# Nanobody substitutions against the toxin RelE

The target was RelE, the toxin of a bacterial toxin-antitoxin pair, or addiction module.

Target sequence: MKLQYRPAAISDIGKPSDYIADVLKNRSAANRLKSKILAGVSLLGDNPYMGTPLSSRYDGVPEDIRFLVISKQLVFYKVTETGIEVIRVLDGRTDYLVHLFGAEEPE

The starting binder was a nanobody of 116 residues: EVQLVESGGGQVETGGSLRLSCQASGSTSRIASMAWFRQRPGKEREFVATIEIKSGTATYGSSVKGRFTISRDNAKSTVYLQMNSLKPEDTAVYYCYAQDFSDESWGQGTQVTVSS

Co-folded model of the target and the binder:
Amino acid sequence: MKLQYRPAAISDIGKPSDYIADVLKNRSAANRLKSKILAGVSLLGDNPYMGTPLSSRYDGVPEDIRFLVISKQLVFYKVTETGIEVIRVLDGRTDYLVHLFGAEEPE
Amino acid sequence: EVQLVESGGGQVETGGSLRLSCQASGSTSRIASMAWFRQRPGKEREFVATIEIKSGTATYGSSVKGRFTISRDNAKSTVYLQMNSLKPEDTAVYYCYAQDFSDESWGQGTQVTVSS
Repeated sequence: MKLQYRPAAISDIGKPSDYIADVLKNRSAANRLKSKILAGVSLLGDNPYMGTPLSSRYDGVPEDIRFLVISKQLVFYKVTETGIEVIRVLDGRTDYLVHLFGAEEPE
Repeated sequence: EVQLVESGGGQVETGGSLRLSCQASGSTSRIASMAWFRQRPGKEREFVATIEIKSGTATYGSSVKGRFTISRDNAKSTVYLQMNSLKPEDTAVYYCYAQDFSDESWGQGTQVTVSS
């Protein structure tokens, strides 16, 4: 299946890597994190349903959103007719539902 | 926190069968899915199978589909991998994996060796 990334997902992958490289001065660890995320996402091409439905835990979320956990990062994605669409990559220790859904409704 | 303990590995001849078990302990009610991965010497970790704990829906990697079966016993917090028609290419360390909505857990691995 074809892999596609939303622009926000590309940015999500880059931000933690930039922090590790630039602030923590550890380019090797930054590269490893990015590589782990990309390698994990690449498995979805042949295994689109290996992630867990978000609706298995939360009411009121879209039924077609799944997630995969890689090094405490949640990769949110959909299985579409043409392939895999990566929506966001968010830290599982944060308020990720707000980041995933709440950007449309400022309060 | 979730701890995973694999068992059932060993040596078997080509064409033989083995059944792996993985028992989860700790915060097991939060587990959304459990899976098996494997790593051959010098190769990257490869997806084998996953099962959604609530629904029982299973998904398989292409190299094992039709030969391996993942199943669960929720009362024992345990998943199984039945491996049939084993080939030398199946020789690897098999890792149990669990994920919830915050983190992932891995077992220490169990060796499977398939002799020709």

The site on RelE included a loop from Asn47 to Pro53, helical Ser56 and Arg57, and a strand from Phe67 to Val69. Ser71, Lys72, Leu74, Gly92 and Tyr96 also formed part of it. Numbering runs sequentially along each chain and follows no antibody scheme.

All structures and binding effects described here were computed, and none was measured. Each variant was built on the running best and compared with it. At first that was the starting nanobody, for which no reliable binding pose was predicted.

## Histidine in place of Ser33

The first variant put a bulky imidazole ring at the binder's Ser33, a small CDR1 residue with no known partner. It was flagged as probably binding more loosely than the running best. Its pose was also uncertain, so no contact could explain the result.

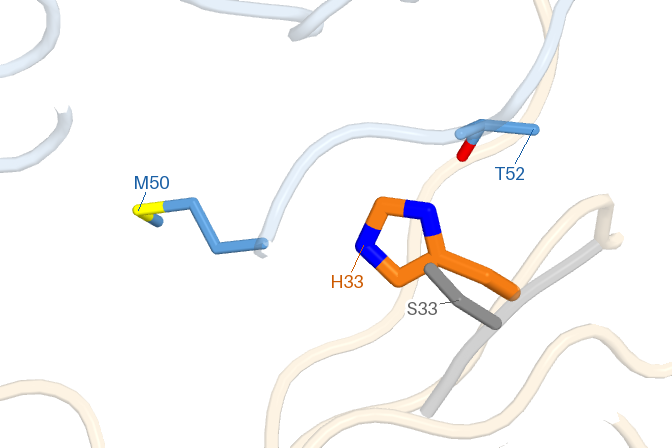
Histidine in place of Ser33 near the target's Met50 and Thr52, with the old side chain gray, the new one orange and target residues blue. Each close-up shows one of several predicted models, with close polar atoms joined by dashes; some don't hold up in repeat predictions, and the text doesn't count them.

## Isoleucine in place of Phe101, threonine in place of Ser102

These adjacent CDR3 residues, neither with assignable contacts, both became beta-branched. The variant was predicted to underperform the running best. It remained unplaced on RelE, and the two effects could not be separated.

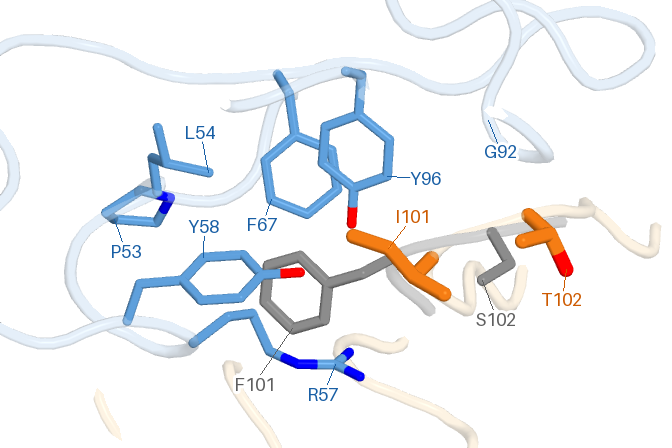
Isoleucine in place of Phe101 and threonine in place of Ser102, with the target's Arg57, Phe67, Gly92 and Tyr96.

## Isoleucine in place of Thr50

The binder's Thr50, in CDR2, had no established neighbors on the target. With isoleucine there, predicted binding deteriorated. The substitution kept the branching and removed a hydroxyl, but yielded no dependable pose.

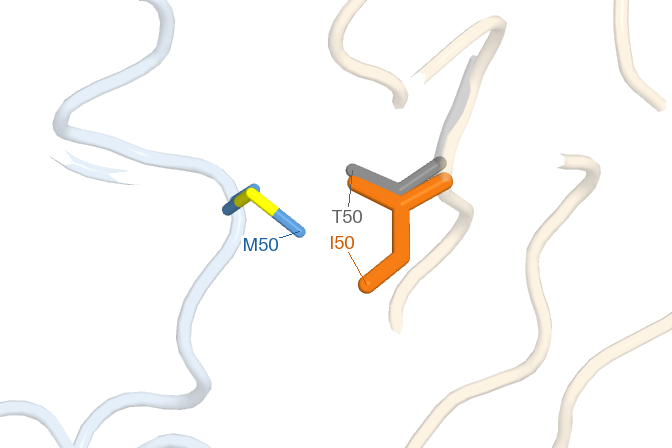
Isoleucine in place of Thr50, with the target's Met50.

## Tryptophan in place of Glu104

Here a large aromatic ring replaced an acidic CDR3 side chain whose contacts were unknown. I'd call this a predicted loser for binding. The added hydrophobic surface did not settle the nanobody on RelE.

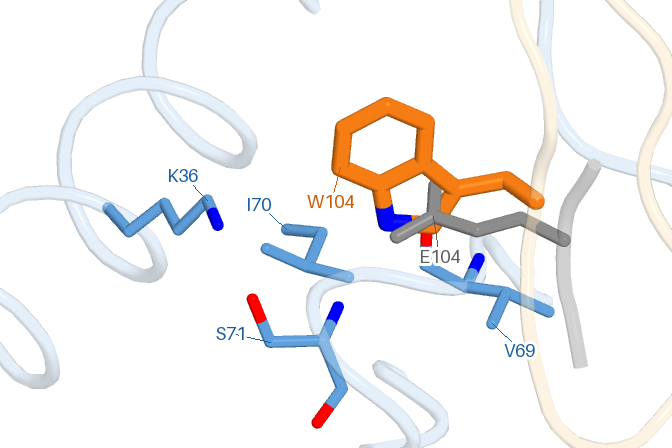
Tryptophan in place of Glu104, with the target's Val69, Ile70 and Ser71.

## Tyrosine in place of Ala32, glutamine in place of Asp103

This pair added bulk to CDR1 and removed a charge from CDR3, at positions with no defined partners. The binding outlook was likely negative. The pose stayed unresolved, and neither substitution could be singled out.

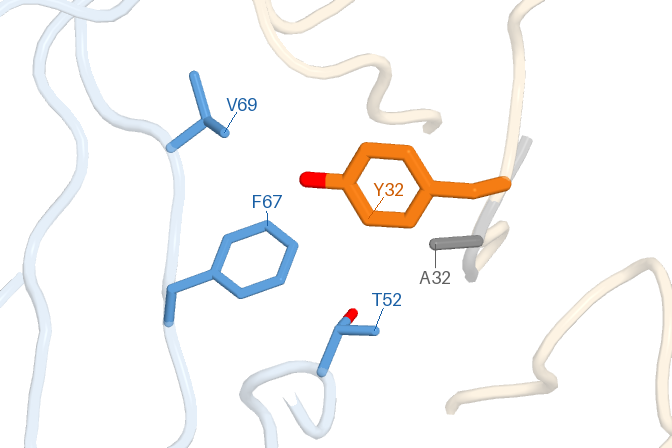
Tyrosine in place of Ala32, with the target's Thr52, Phe67 and Val69.

## Histidine in place of Phe101

The binder's Phe101, still without assigned contacts, received a smaller, polar ring. This variant was flagged as probably looser than the running best. A ring able to form hydrogen bonds was not in itself enough to fix a pose.

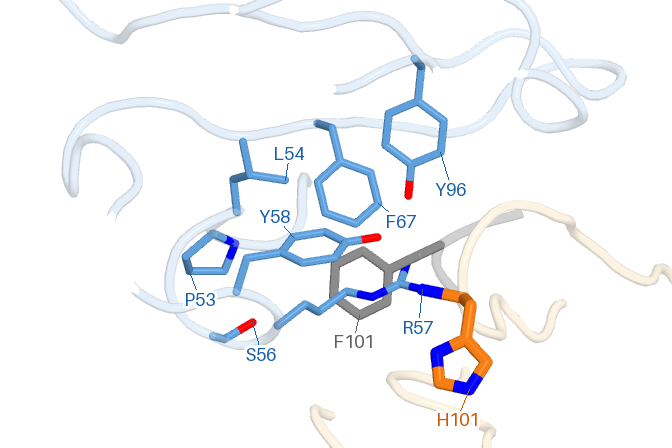
Histidine in place of Phe101, with the target's Ser56, Arg57, Phe67 and Tyr96.

## Isoleucine in place of Gln99

A branched hydrocarbon replaced the amide of CDR3's Gln99, whose partners were undetermined. The model had this binder underperforming the running best. No trustworthy interface emerged to show why.

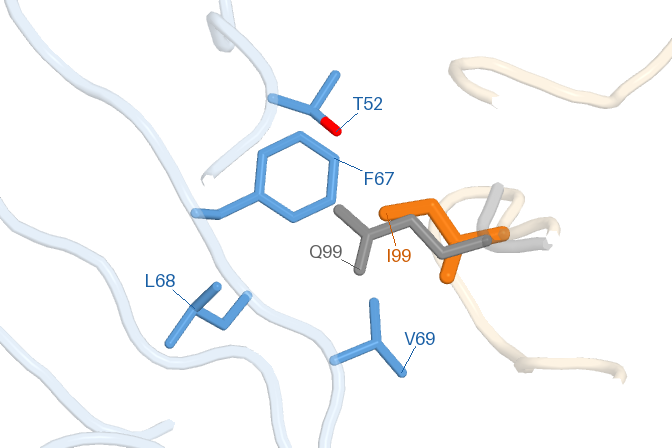
Isoleucine in place of Gln99, with the target's Phe67, Leu68 and Val69.

## Methionine in place of Gln99, threonine in place of Ser102

Neither CDR3 residue had known contacts. After both substitutions, computed binding deteriorated, and the pose remained in doubt. Methionine, like isoleucine, removed the amide at position 99, though threonine may have contributed here.

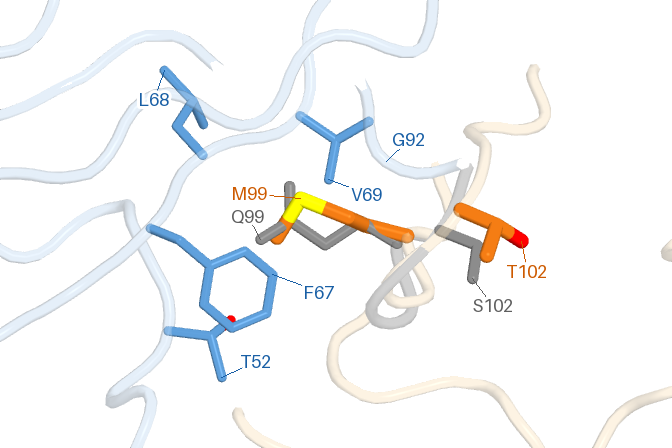
Methionine in place of Gln99 and threonine in place of Ser102, with the target's Phe67, Val69 and Gly92.

## Isoleucine in place of both Tyr97 and Glu104

These residues, near opposite ends of CDR3, had no identifiable partners. I'd call the pair an expected loser for binding. Making both ends aliphatic gave no secure placement.

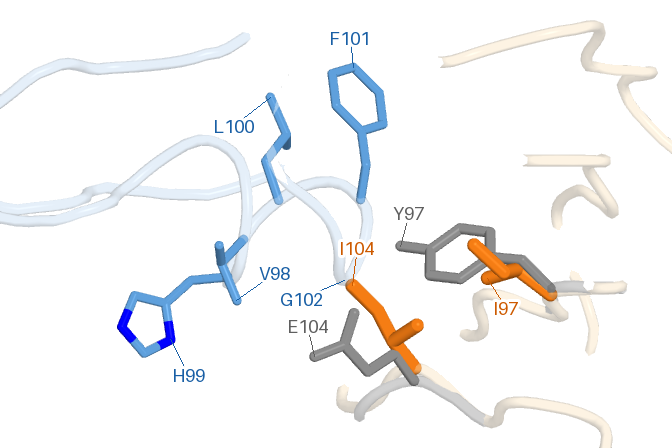
Isoleucine in place of Tyr97 and Glu104, with the old binder laid onto the new pose beside the target's Val98 to Gly102.

## Asparagine in place of Ala32, valine in place of Phe101

One substitution added an amide to CDR1 and the other removed a ring from CDR3, both at positions without known contacts. The binding outlook was likely negative. With no credible pose, the cause stayed open.

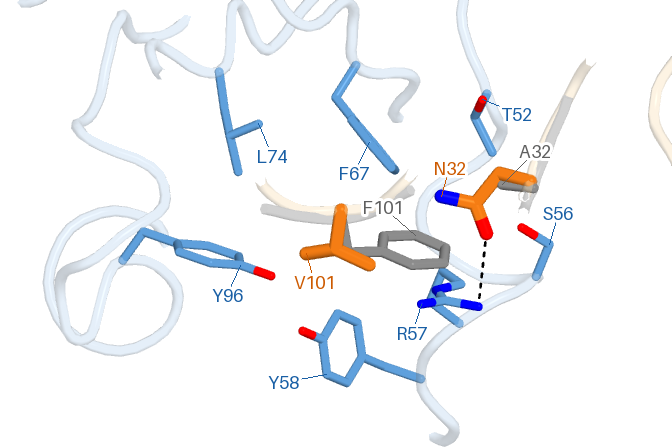
Asparagine in place of Ala32 and valine in place of Phe101, with the target's Thr52, Arg57, Phe67 and Tyr96.

## Threonine in place of Ala32

The binder's Ala32, its neighbors on RelE still unknown, was modestly enlarged. The variant was flagged as probably a looser binder than the running best. It too could not be placed reliably.

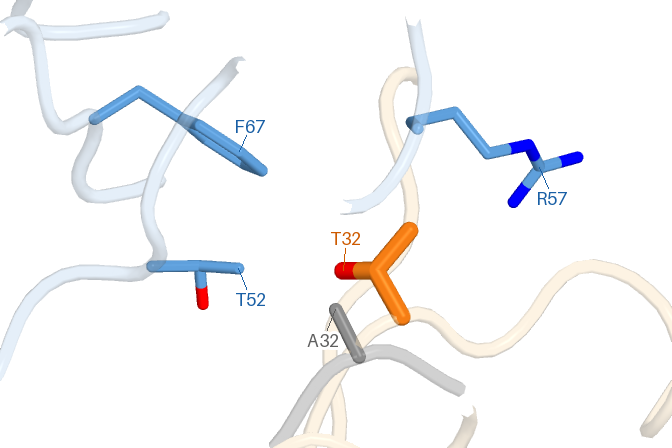
Threonine in place of Ala32, with the target's Thr52, Arg57 and Phe67.

## Leucine in place of Glu104

Leucine removed the charge from the binder's Glu104, which had no defined contacts. This variant was predicted to underperform the running best. As with tryptophan and isoleucine, a hydrophobic residue here brought no stable pose.

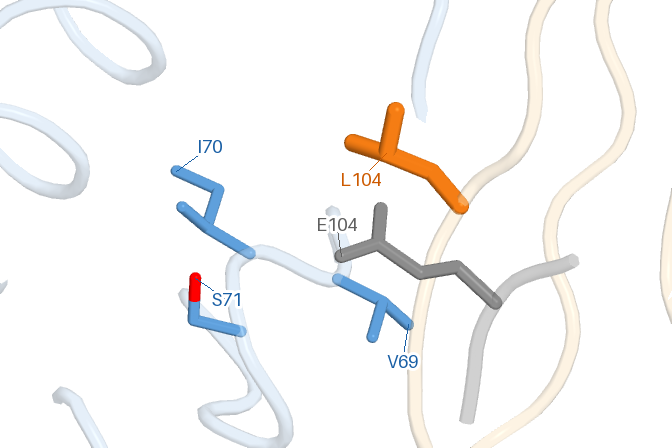
Leucine in place of Glu104, with the target's Val69, Ile70 and Ser71.

## Tyrosine in place of Phe101

This substitution added a hydroxyl to the binder's Phe101, which had no assigned partners. Predicted binding improved greatly, and the variant became the running best.

A well-defined pose appeared. Tyr101 lay against the target's Arg57 and Phe67, its side chain hydrogen-bonded to Ser56, and its backbone bonded to Tyr96. The likely lesson was that this spot needed both a ring for packing and a polar tip. Phenylalanine lacked the tip, and histidine probably lacked the reach.

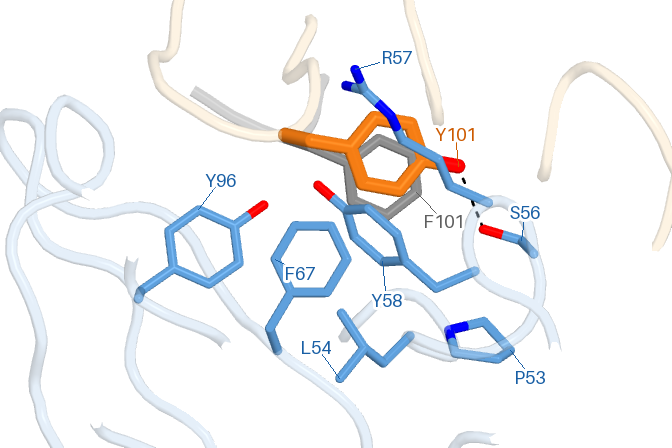
Tyrosine in place of Phe101, with the target's Ser56, Arg57, Phe67 and Tyr96.

## Tyrosine in place of Thr59, aspartate in place of Glu104

The binder's Thr59, in CDR2, rested against the target's Tyr49. Its Glu104 touched Val69 and Ile70 and hydrogen-bonded to the backbone of Ser71. I'd call the pair a predicted winner for binding, and both substitutions were carried forward.

Tyr59 still met Tyr49, while the shorter Asp104 kept Val69 and the Ser71 bond but left Ile70. A broader aromatic surface or a less flexible acid might have helped, but neither was tested alone.

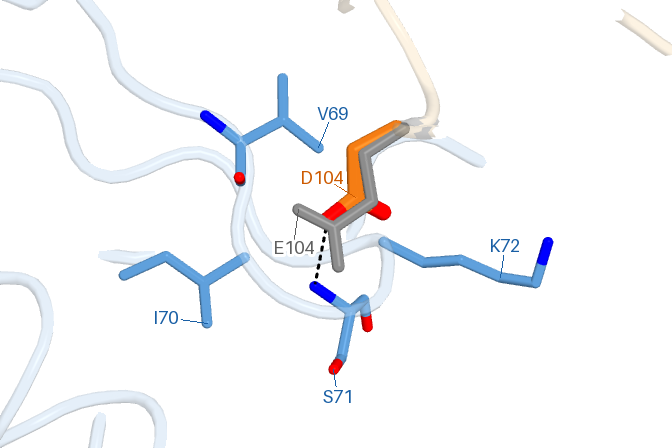
Aspartate in place of Glu104, with the target's Val69, Ile70, Ser71 and Lys72.

## Threonine in place of Ala32

In the running best, the binder's Ala32 only grazed the target's Thr52. With threonine there, the binding outlook was likely strongly negative. The defined pose vanished. Tight space near Thr52 was one plausible cause, consistent with every larger residue tried at this position, although no clash was demonstrated.

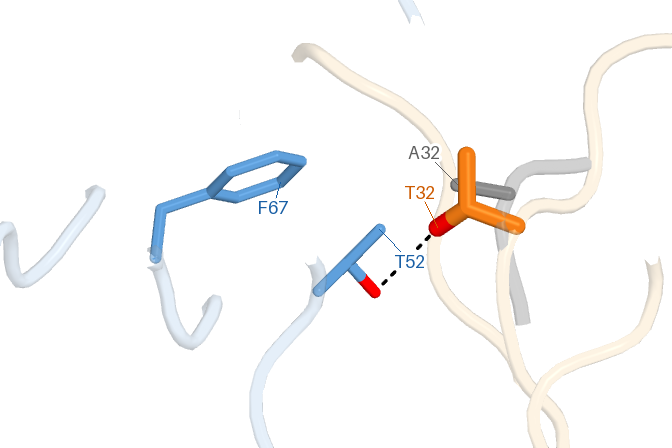
Threonine in place of Ala32, with the target's Thr52 and Phe67.

## Proline in place of Tyr101

The binder's Tyr101 linked the target's Ser56, Arg57, Phe67 and Tyr96. Proline there was flagged as probably binding more loosely than the running best.

Pro101 touched Arg57 and Tyr96 but lost Phe67 and the hydrogen bonds, as suited a residue with no hydroxyl, aromatic ring or backbone NH. The binder's Lys54, Gln99 and Ser102 also lost bonds to the target's backbone. New ones from its Arg30, Tyr59 and Asp103 apparently did not compensate.

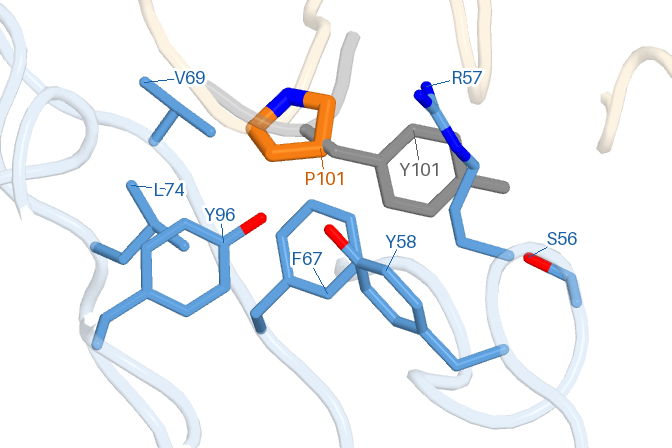
Proline in place of Tyr101, with the target's Ser56, Arg57, Phe67 and Tyr96.

## Glutamine in place of Tyr97

The binder's Tyr97 hydrogen-bonded to the backbone of the target's Val69. The variant carrying glutamine was predicted to outperform the running best and took its place.

Gln97 merely brushed Val69, and the binder's Lys54 and Gln99 lost bonds to the backbones of Ser56 and Phe67. Its Tyr59, however, gained packing against the target's Asn47 and Met50. Local contacts did not explain the gain, but removing the ring may have let the nanobody settle closer to that loop.

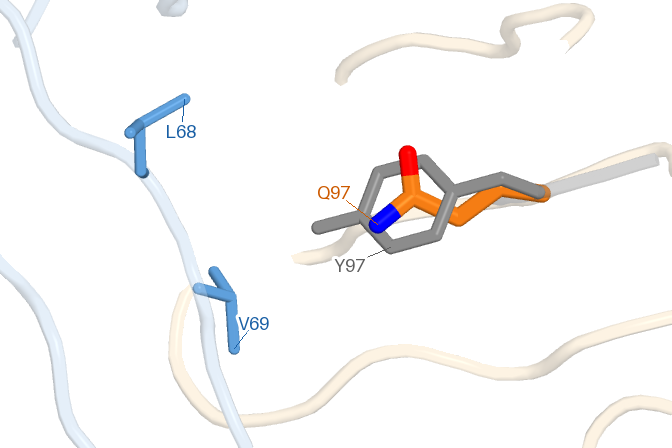
Glutamine in place of Tyr97, with the target's Leu68 and Val69.

## Glycine in place of Ser102

The binder's Ser102 sat against the target's Gly92 and hydrogen-bonded to its backbone. With glycine, modelled binding deteriorated. Gly102 made only glancing contact with Val69, Lys72, Leu74 and Gly92. Losing the hydroxyl probably mattered, and extra loop flexibility may have added to the cost.

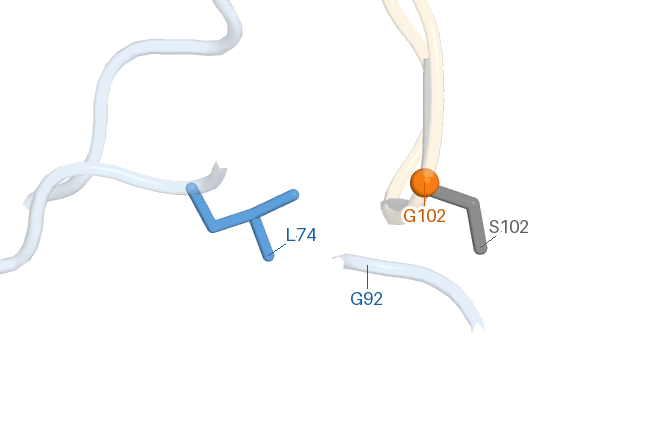
Glycine in place of Ser102, with the target's Leu74 and Gly92.

## Valine in place of Tyr101, glutamate in place of Ser102

These binder residues held the target's Ser56, Arg57, Phe67 and Tyr96, and its Gly92, respectively. I'd call the pair a predicted loser for binding.

Val101 retained only Arg57, and Glu102 skimmed Val69, Lys72 and Gly92 without a hydrogen bond. The binder's Asp103 gained a bond to the Lys72 backbone, apparently too little to offset this. Either substitution could have caused the decline.

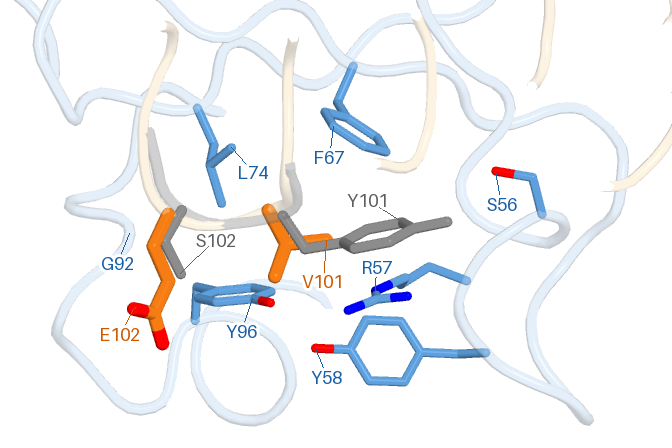
Valine in place of Tyr101 and glutamate in place of Ser102, with the target's Ser56, Arg57, Phe67, Gly92 and Tyr96.

## The resulting design and what RelE asked of it

The overall best carried tyrosine in place of Thr59, glutamine in place of Tyr97, tyrosine in place of Phe101 and aspartate in place of Glu104. It had a confidently modelled interface and was predicted to bind far better than the start.

Final sequence: EVQLVESGGGQVETGGSLRLSCQASGSTSRIASMAWFRQRPGKEREFVATIEIKSGTAYYGSSVKGRFTISRDNAKSTVYLQMNSLKPEDTAVYYCQAQDYSDDSWGQGTQVTVSS

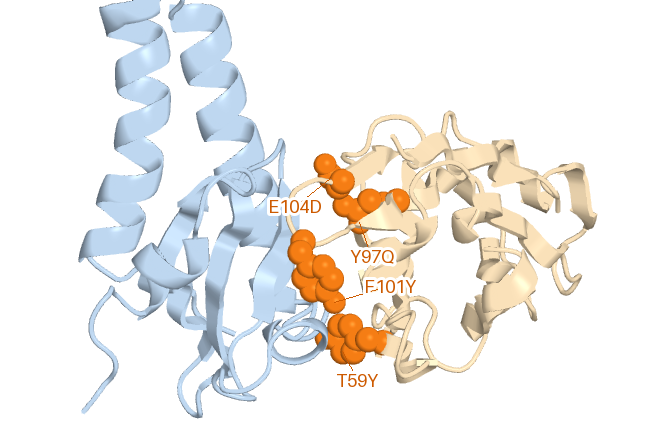
The whole final complex, with the target pale blue, the binder pale orange and side chains that differ from the start as orange spheres.

Above all, the predictions favored tyrosine at binder position 101, with a ring against the target's Arg57 and Phe67 and a hydroxyl for Ser56. Beside it, they favored serine at 102, small and able to bond to the Gly92 backbone. The binder's Gln99 bonded to the Val69 backbone, its Asp104 lay against Val69, and its Asp103 formed a salt bridge with Lys72. At 97, glutamine was preferred to tyrosine.

A second, largely hydrophobic patch gathered the binder's Phe37, Phe47, Thr50 and Tyr59 around the target's Met50, with Tyr59 also covering Asn47 and Tyr49. Nearby, the binder's Ser33 bonded to Thr52 and its Glu52 lay against Pro53. Most of these residues were never varied in a defined pose, so their importance was inferred from the model.

The predictions argued against enlarging Ala32, replacing Tyr101 or stripping the side chain from Ser102. More tentatively, because those variants had no reliable pose, they disfavored histidine at 33 and hydrophobic replacements at 50, 99 and 104.